A binder for dihydrofolate reductase has to satisfy a chemically mixed surface. The site on this Vibrio enzyme combines aliphatic and aromatic side chains with charged groups and loops whose backbone is open to hydrogen bonding. The problem is to give each a partner of suitable size and polarity from a minibinder of only 65 residues.

The target sequence is: MIKMIAAISNDLAIGKNNKLLWHIPDDLEWFKSETSGQIIVMGSKTWESLPFRPLPNRRNLVLSRDPNAVFEGAETVSFEQVIELSKDNDVIIIGGGEIYRLFINYAESLLITRVNLSVPDADSFFPEYKDNFKLERVAYKGRCQSSGLIFAIEIYGRQ

The starting binder is: MSFEFRQIQIFALAIAEQSEAEGEDTSDIKYFRINGAHIFITPRYVHILDEDGWKKIPREELEKQ

In silico complex, binder last:
């Protein structure tokens, strides 16, 4: 099945080049736990921005429209190849925003870290999902000690 | 250039996993924003992302400045 793992603000913001970018250690541990040993899919821009490649202990897939693109240490895939692979495997979409928008209508599960803040000048957004997805459980609620940010890790299923 | 919130966590994961492979204890990676740069601190290194890209600097070298 296709799963998506994302961190979003109250207003679905996923990106902003500002001083309000955050790091939440409990969310990092969650991300590590949920993706370890799994197939992950990312956009080429996300891949190219990584400090170290591939992300170890995971099968790294990089989505590209160019079938001849080479990403050393990863597998180059098309949208259609991801859909085909997802018939027999769990596949986790890890971003960025373009990739989330591409797969939202095929995702069966959303792993959402919802951070309790507003980002009024956000320039990238997670797709609207609440009409097609139902909250199944809250895996964790917490506060980031360094920033004071309140967050919840929410698991949604397609309805 | 804007970074998505999940991208910062992915960078921290990449640093943690690589640092563990090199023998560091990465149970407590620190993250800071300083003058627009993204700073990730492991026991042995400071990892810096700015407009020029990634830098990896031994912490011992920074103590002498």
């Amino acid at each position: 099945m296709i799963k998506m793992i994302a961190a979003i603000s109250n207003d679905l913001a996923i990106g902003k080049n500002n001083k309000l970018l955050w790091h939440i250690p409990d969310d990092l541990e969650w991300f590590k736990s949920e993706t370890s040993g799994q197939i992950i899919v990312m956009g080429s821009k996300t891949w190219e921005s990584l400090p170290f490649r591939p992300l170890p202990n995971r099968r790294n897939l990089v989505l590209s429209r160019d079938p001849n693109a080479v990403f050393e240490g990863a597998e180059t895939v098309s949208f259609e190849q991801v859909i085909e692979l997802s018939k027999d495997n769990d596949v986790i979409i890890i971003g960025g925003g373009e990739i989330y928008r591409l797969f939202i209508n095929y995702a069966e599960s959303l792993l959402i870290t919802r951070v309790n803040l507003s980002v009024p000048d956000a320039d990238s957004f997670f797709p609207e999902y609440k009409d097609n997805f139902k909250l199944e459980r809250v895996a964790y609620k917490g506060r980031c000690q360094s920033s004071g940010l309140i967050f919840a890790i929410e698991i949604y299923g397609r309805q | 250039m804007s970074f998505e919130f999940r991208q910062i966590q992915i960078f921290a994961l990449a640093i943690a996993e690589q640092s563990e492979a090199e023998g560091e204890d990465t149970s407590d990676i620190k993250y800071f924003r300083i003058n627009g740069a993204h700073i990730f601190i492991t026991p042995r290194y400071v990892h810096i992302l700015d407009e020029d890209g990634w830098k990896k600097i031994p912490r011992e070298e920074l103590e002498k400045q």

Every structure and every effect on binding described here comes from computation, and none has been measured. The binder lays its first helix across the site, with its N-terminal loop and several strands alongside. Each mutant is made from the baseline, the best design so far, and compared with it.

The E20D mutant should bind about as well as the baseline. Binder E20, on the first helix, forms a salt bridge with target K32, and the shorter aspartate keeps it. The flexible lysine can probably accommodate either length of acid. The baseline retains E20.

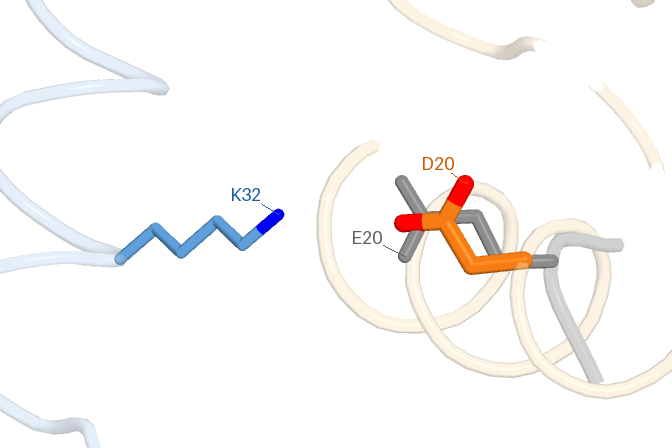
E20D beside target K32, with the old side chain in gray, the new one in orange and the target in blue. Each close-up shows one of several predicted models, with close polar atoms joined by dashes; the description keeps to bonds found in a majority of the models.

With H47E, predicted affinity falls sharply. Binder H47, on the third strand, rests against target F52, whereas the glutamate mutant cannot be placed on the target with any certainty. A carboxylate is plausibly a poor substitute for a ring beside this aromatic side chain, and H47 stays.

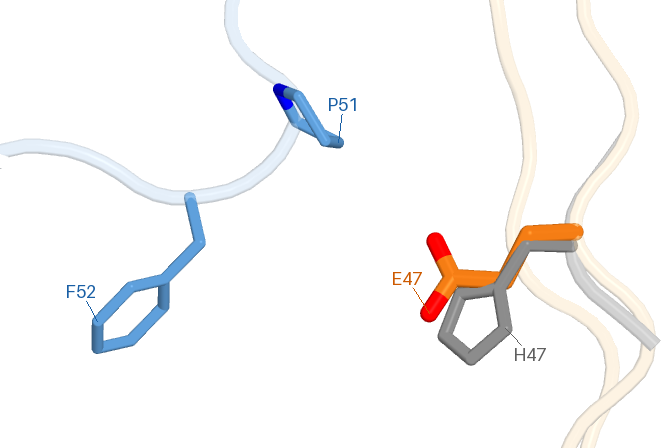
H47E with target P51 and F52.

The expected effect of F3Y is that binding gets neither stronger nor weaker. In the binder's N-terminal loop, F3 only grazes target G15, K16 and L21, and tyrosine is just as loosely associated with target N18 and S49. So peripheral a ring seems to have little to gain or lose from a hydroxyl. The mutation is not kept.

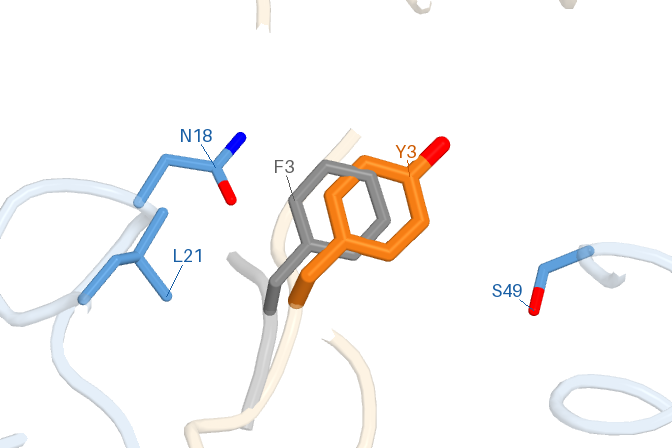
F3Y near target N18, L21 and S49.

The W54F form of the binder is predicted to grip the target less tightly. Binder W54, on the fourth strand, lies against target P51 and hydrogen bonds to the backbone of target S49. Phenylalanine touches target P51 and F52 but has no donor for that bond. Neighboring contacts also shift, and binder H47 parts from target F52. The indole appears to supply both a polar anchor and the right shape, and it is retained.

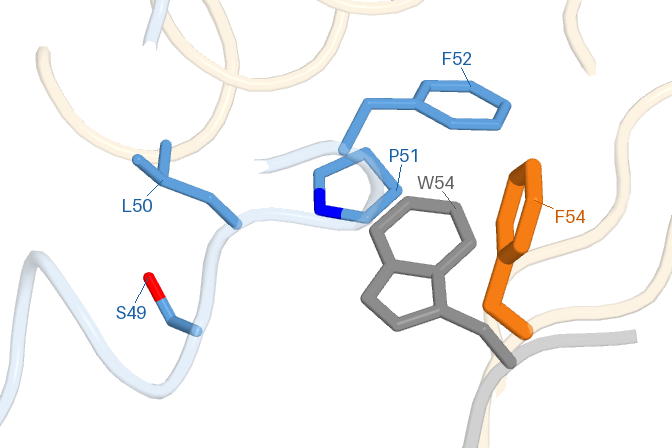
W54F with target S49, L50, P51 and F52.

The I10F mutant should bind far less tightly than the baseline. From the first helix, binder I10 fits against target F31 and I94, and with phenylalanine no reliable complex emerges. Both residues are hydrophobic, so the trouble is probably steric: a broad, rigid ring may not fit where the branched chain does. I10 remains.

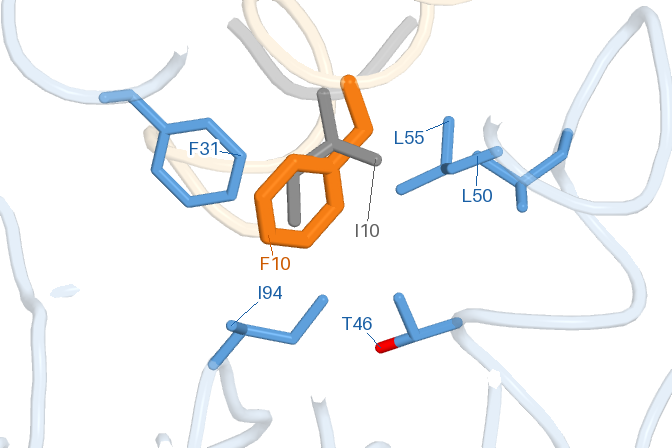
I10F among target F31, T46, L50, L55 and I94.

Following L13R, computed affinity drops steeply. Binder L13, about a helical turn further on, meets L28, F31 and K32 of a target helix. The arginine mutant has no dependable binding geometry. A reasonable inference is that a positive charge suits neither the nonpolar patch nor the adjacent lysine, and the leucine stays.

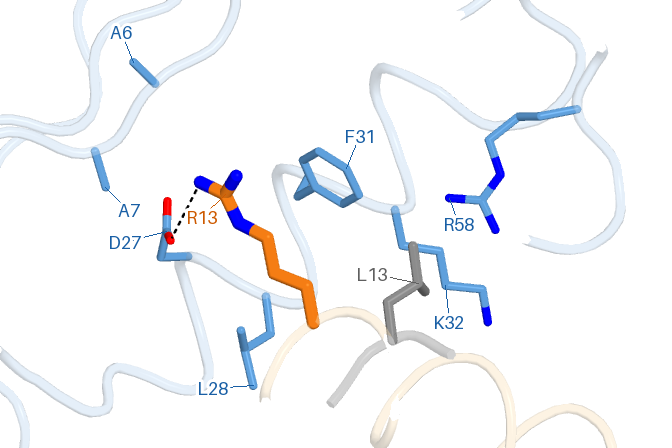
L13R with target residues including L28, F31 and K32.

E4D is predicted to leave binding about where it is. Binder E4, just ahead of the first helix, reaches target I14, G15 and G96 and hydrogen bonds to the backbone of target G97. Aspartate keeps only the contact with I14, while binder I29 gains a backbone hydrogen bond to target H23. Either the bond to G97 is dispensable or small gains elsewhere offset its loss. The baseline keeps E4.

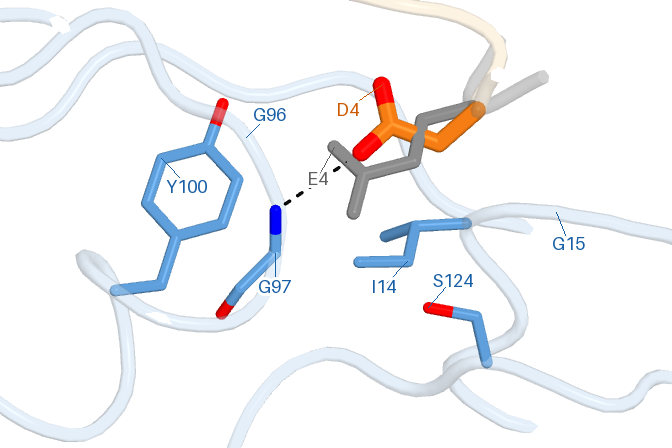
E4D with target residues including I14, G15, G96 and G97.

The I15M form is expected to hold the target much less tightly. Binder I15, on the first helix, nestles against target P51 and F52, but methionine leaves the placement of the binder uncertain. A compact, branched side chain may fit here better than a long, flexible one, although the contacts do not explain so large a loss. The mutation is dropped.

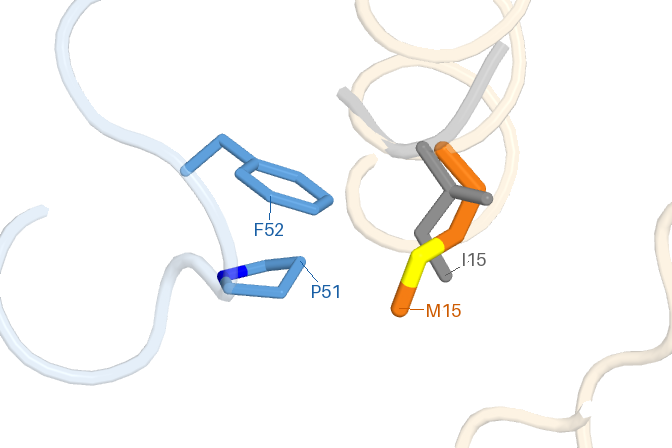
I15M beside target P51 and F52.

The Y31T mutant should bind more weakly than the baseline. Binder Y31, on the first strand, leans on target H23, while threonine only brushes target L21 and H23. Binder A12 also loses touch with target L28. Threonine preserves a hydroxyl, so what is missing is presumably the reach and surface of the ring. Y31 is retained.

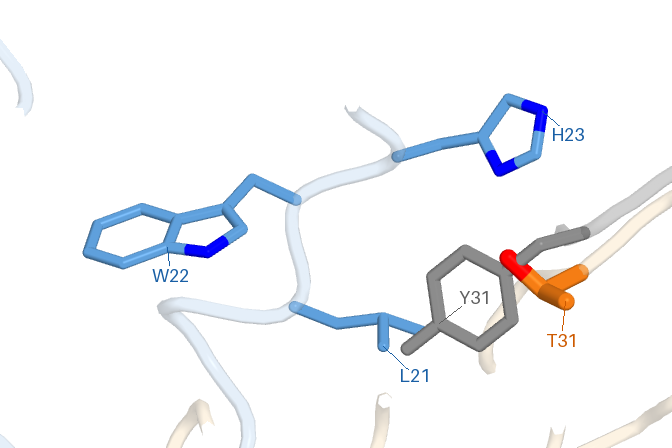
Y31T near target L21, W22 and H23.

Predicted affinity after A14Y is far below that of the baseline. The methyl group of binder A14, on the first helix, sits directly against target P51, and the tyrosine mutant yields no trustworthy complex. Where a helix approaches its partner this closely, there is probably no room for a ring. The alanine stays.

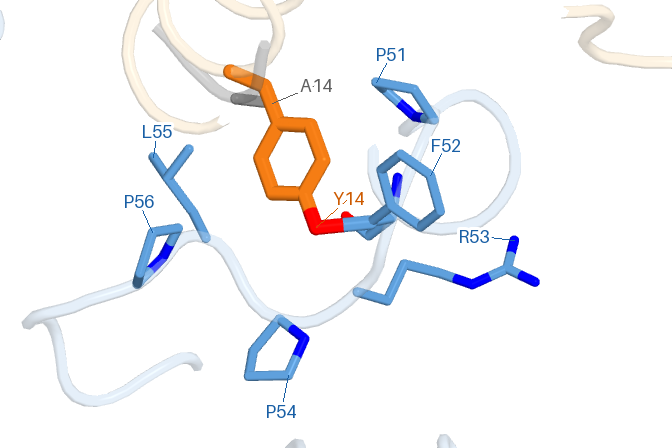
A14Y beside the target stretch from P51 to P56.

The predicted effect of E4L is weaker binding. Leucine still touches target I14 and G96 but gives up the glutamate's contact with target G15 and its bond to the G97 backbone. New hydrogen bonds from binder Q7 to target S49 and from binder R33 to the target K19 backbone do not make up the difference. Since aspartate also loses the G97 bond at no evident cost, acidic or polar character probably matters more than that particular bond. E4 remains.

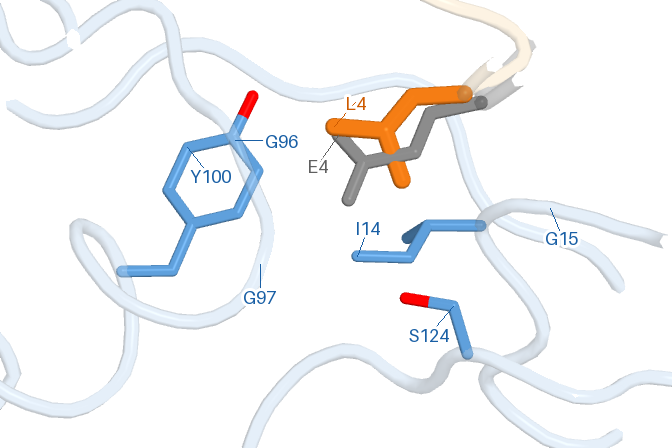
E4L with target residues including I14, G15, G96 and G97.

The F11L form is modelled as gripping the target about as tightly as the baseline. Binder F11, on the first helix, covers target S49, L50 and P51. Leucine keeps the first two, and nearby binder Q7 gains a contact with target T46 and a hydrogen bond to S49. A nonpolar side chain seems sufficient here, aromatic or not. With no clear gain, the baseline is unchanged.

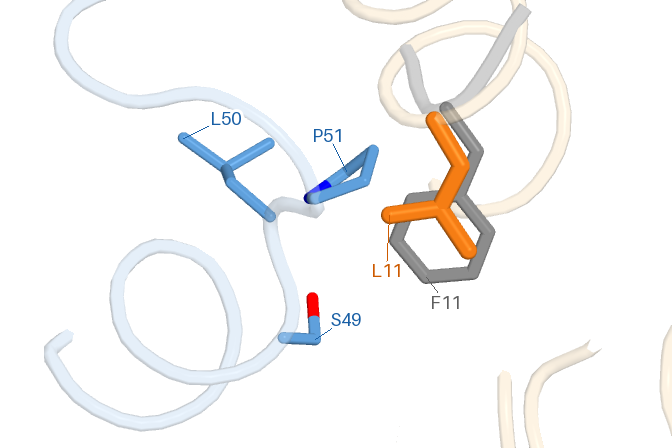
F11L against target S49, L50 and P51.

The W54Y mutant should bind far more weakly than the baseline. In place of tryptophan's contact with target P51 and its bond to the target S49 backbone, there is no well-defined complex to inspect. Tyrosine has a donor yet fares worse than phenylalanine, which suggests that its hydroxyl is badly placed to imitate the indole NH. W54 is again retained.

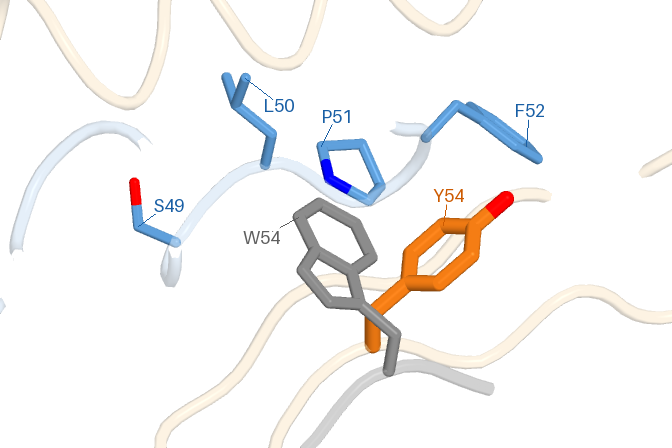
W54Y with target S49, L50, P51 and F52.

With I8F, computed affinity decreases. Binder I8, early in the first helix, contacts target L21, whereas phenylalanine lies against K19 and L20 of the same target loop. The larger ring may disturb the fit of this loop, though the exchange of partners does not by itself explain the loss. I8 stays.

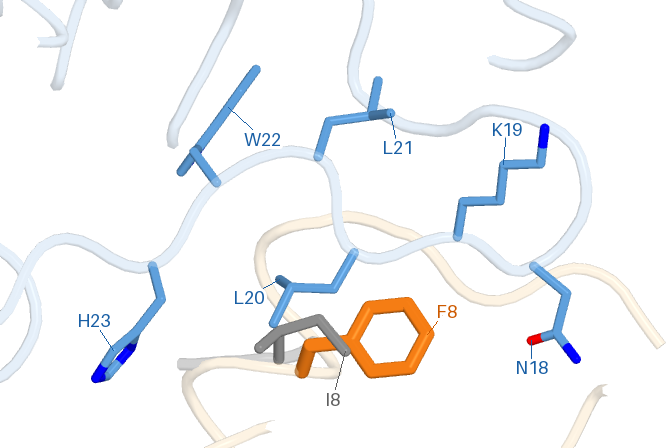
I8F beside the target loop from N18 to H23.

R33F is expected to strengthen binding. Binder R33, on the first strand, hydrogen bonds to the backbone of target N18. Phenylalanine trades that bond for contact with target N18 and K19, while binder F5 gains contacts with target K16 and K19, and binder F3 with target S49. A neutral ring may suit this lysine-bearing loop better than another positive charge, and an exposed hydrogen bond is often worth little in competition with water. R33F is carried forward into a new baseline.

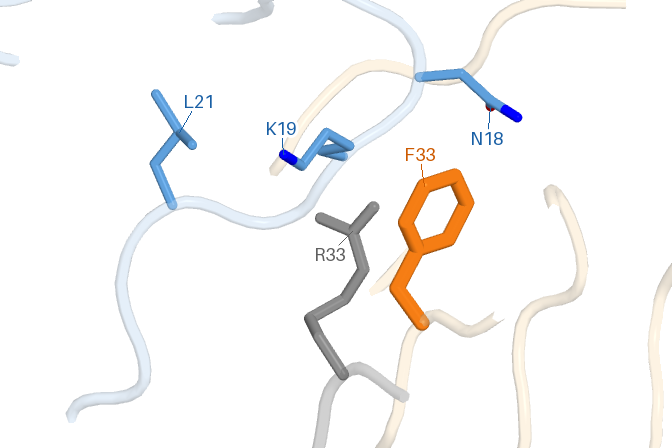
R33F with target N18, K19 and L21.

The F5W form is predicted to hold the target about as tightly as this baseline. Binder F5, at the start of the first helix, is surrounded by target A13 to K16 and K19 to W22, and shares a backbone hydrogen bond with target I14. Tryptophan keeps that bond, reaches target S9 and V119, and adds a bond to the target K19 backbone, but loses target K16. The pocket apparently accepts either ring without rewarding the larger, so F5 remains.

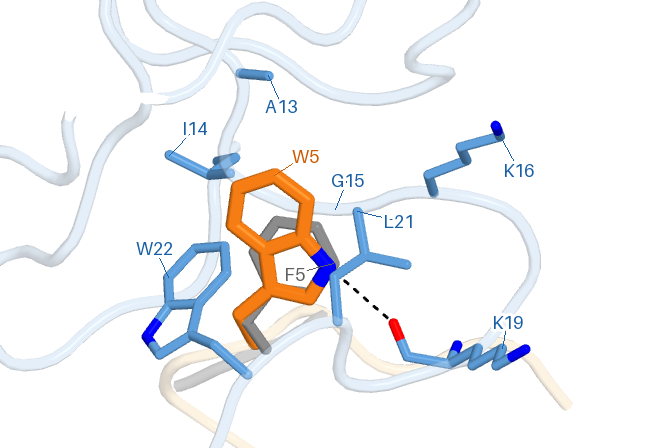
F5W among target residues including I14, K19, L21 and W22.

The S2K mutant should bind more tightly than the baseline. Binder S2, in the N-terminal loop, hydrogen bonds to the backbone of target N18, and lysine instead lies against that residue. No salt bridge appears. The longer chain may cover the loop better, but the contacts offer only a thin explanation. S2K joins R33F in the baseline.

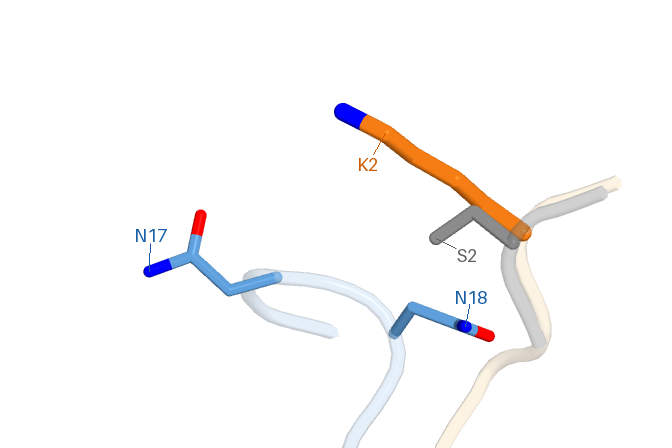
S2K beside target N17 and N18.

When A14Y is made on this newer baseline, predicted affinity decreases greatly. This time a complex can be examined. The tyrosine gives up alanine's contact with target P51 and lies against target F52, L55 and P56, while binder I10 loses target I94 and binder I15 loses target F52. The ring seems to gain its contacts by displacing the helix, which supports a steric reading of both A14Y mutants. The alanine is kept.

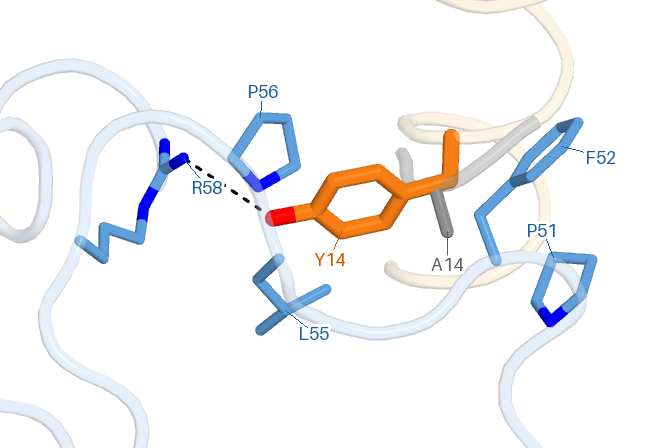
A14Y with target P51, F52, L55, P56 and R58.

The modelled effect of A16K is that binding weakens. Binder A16, on the first helix, has no persistent target contact. Lysine forms a salt bridge with target E29 and touches target K32, but binder E4 loses target G15 and binder F5 loses target K16 and K19. Those losses, or repulsion from K32, may outweigh an exposed ion pair. The mutation is not adopted.

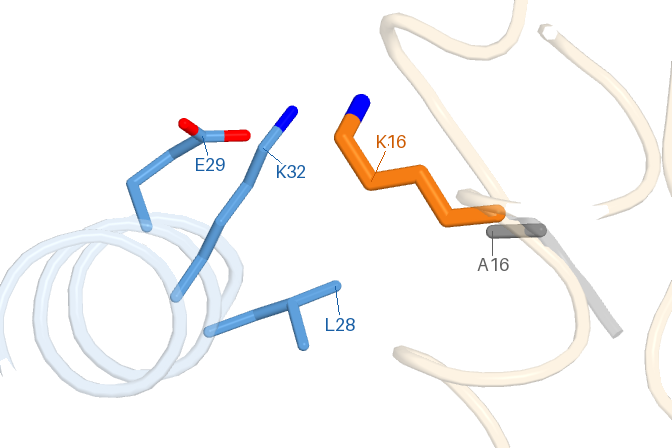
A16K near target L28, E29 and K32.

The best design overall carries S2K and R33F. It is predicted to bind far better than the starting binder, and its interface is modelled with confidence.

Its sequence is: MKFEFRQIQIFALAIAEQSEAEGEDTSDIKYFFINGAHIFITPRYVHILDEDGWKKIPREELEKQ

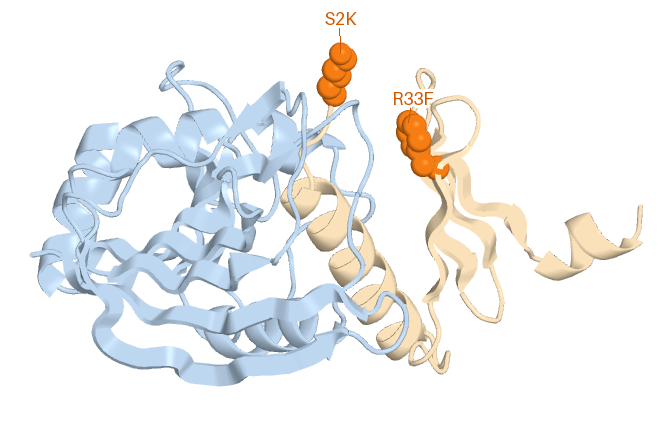
The final complex, with the target in pale blue, the binder in pale orange and the side chains at positions 2 and 33 as orange spheres.

The predictions favor a closely fitted nonpolar face on the binder's first helix: isoleucine at 10 against target F31 and I94, leucine at 13 against target F31 and K32, and alanine at 14 with isoleucine at 15 against target P51. From the strands, they favor tryptophan at 54 for the target S49 backbone, histidine at 47 for target F52, and tyrosine at 31 for target H23. Binder position 5 accepts phenylalanine or tryptophan, position 11 phenylalanine or leucine, and positions 4 and 20 either acid. The salt bridges from binder R6 to target D27 and from binder E17 to target R58 persist in the final model, though no mutant tests them.

Both predicted gains come at the target loop around N18, where phenylalanine at binder position 33 and lysine at 2 each replace a hydrogen bond to the backbone with side-chain packing. The predictions disfavor rings at binder positions 8, 10 and 14, smaller rings at 54, leucine at 4, methionine at 15 and threonine at 31, along with positive charge at 13 or 16 and negative charge at 47. On this target, a new contact seems useful only when the surrounding fit survives it.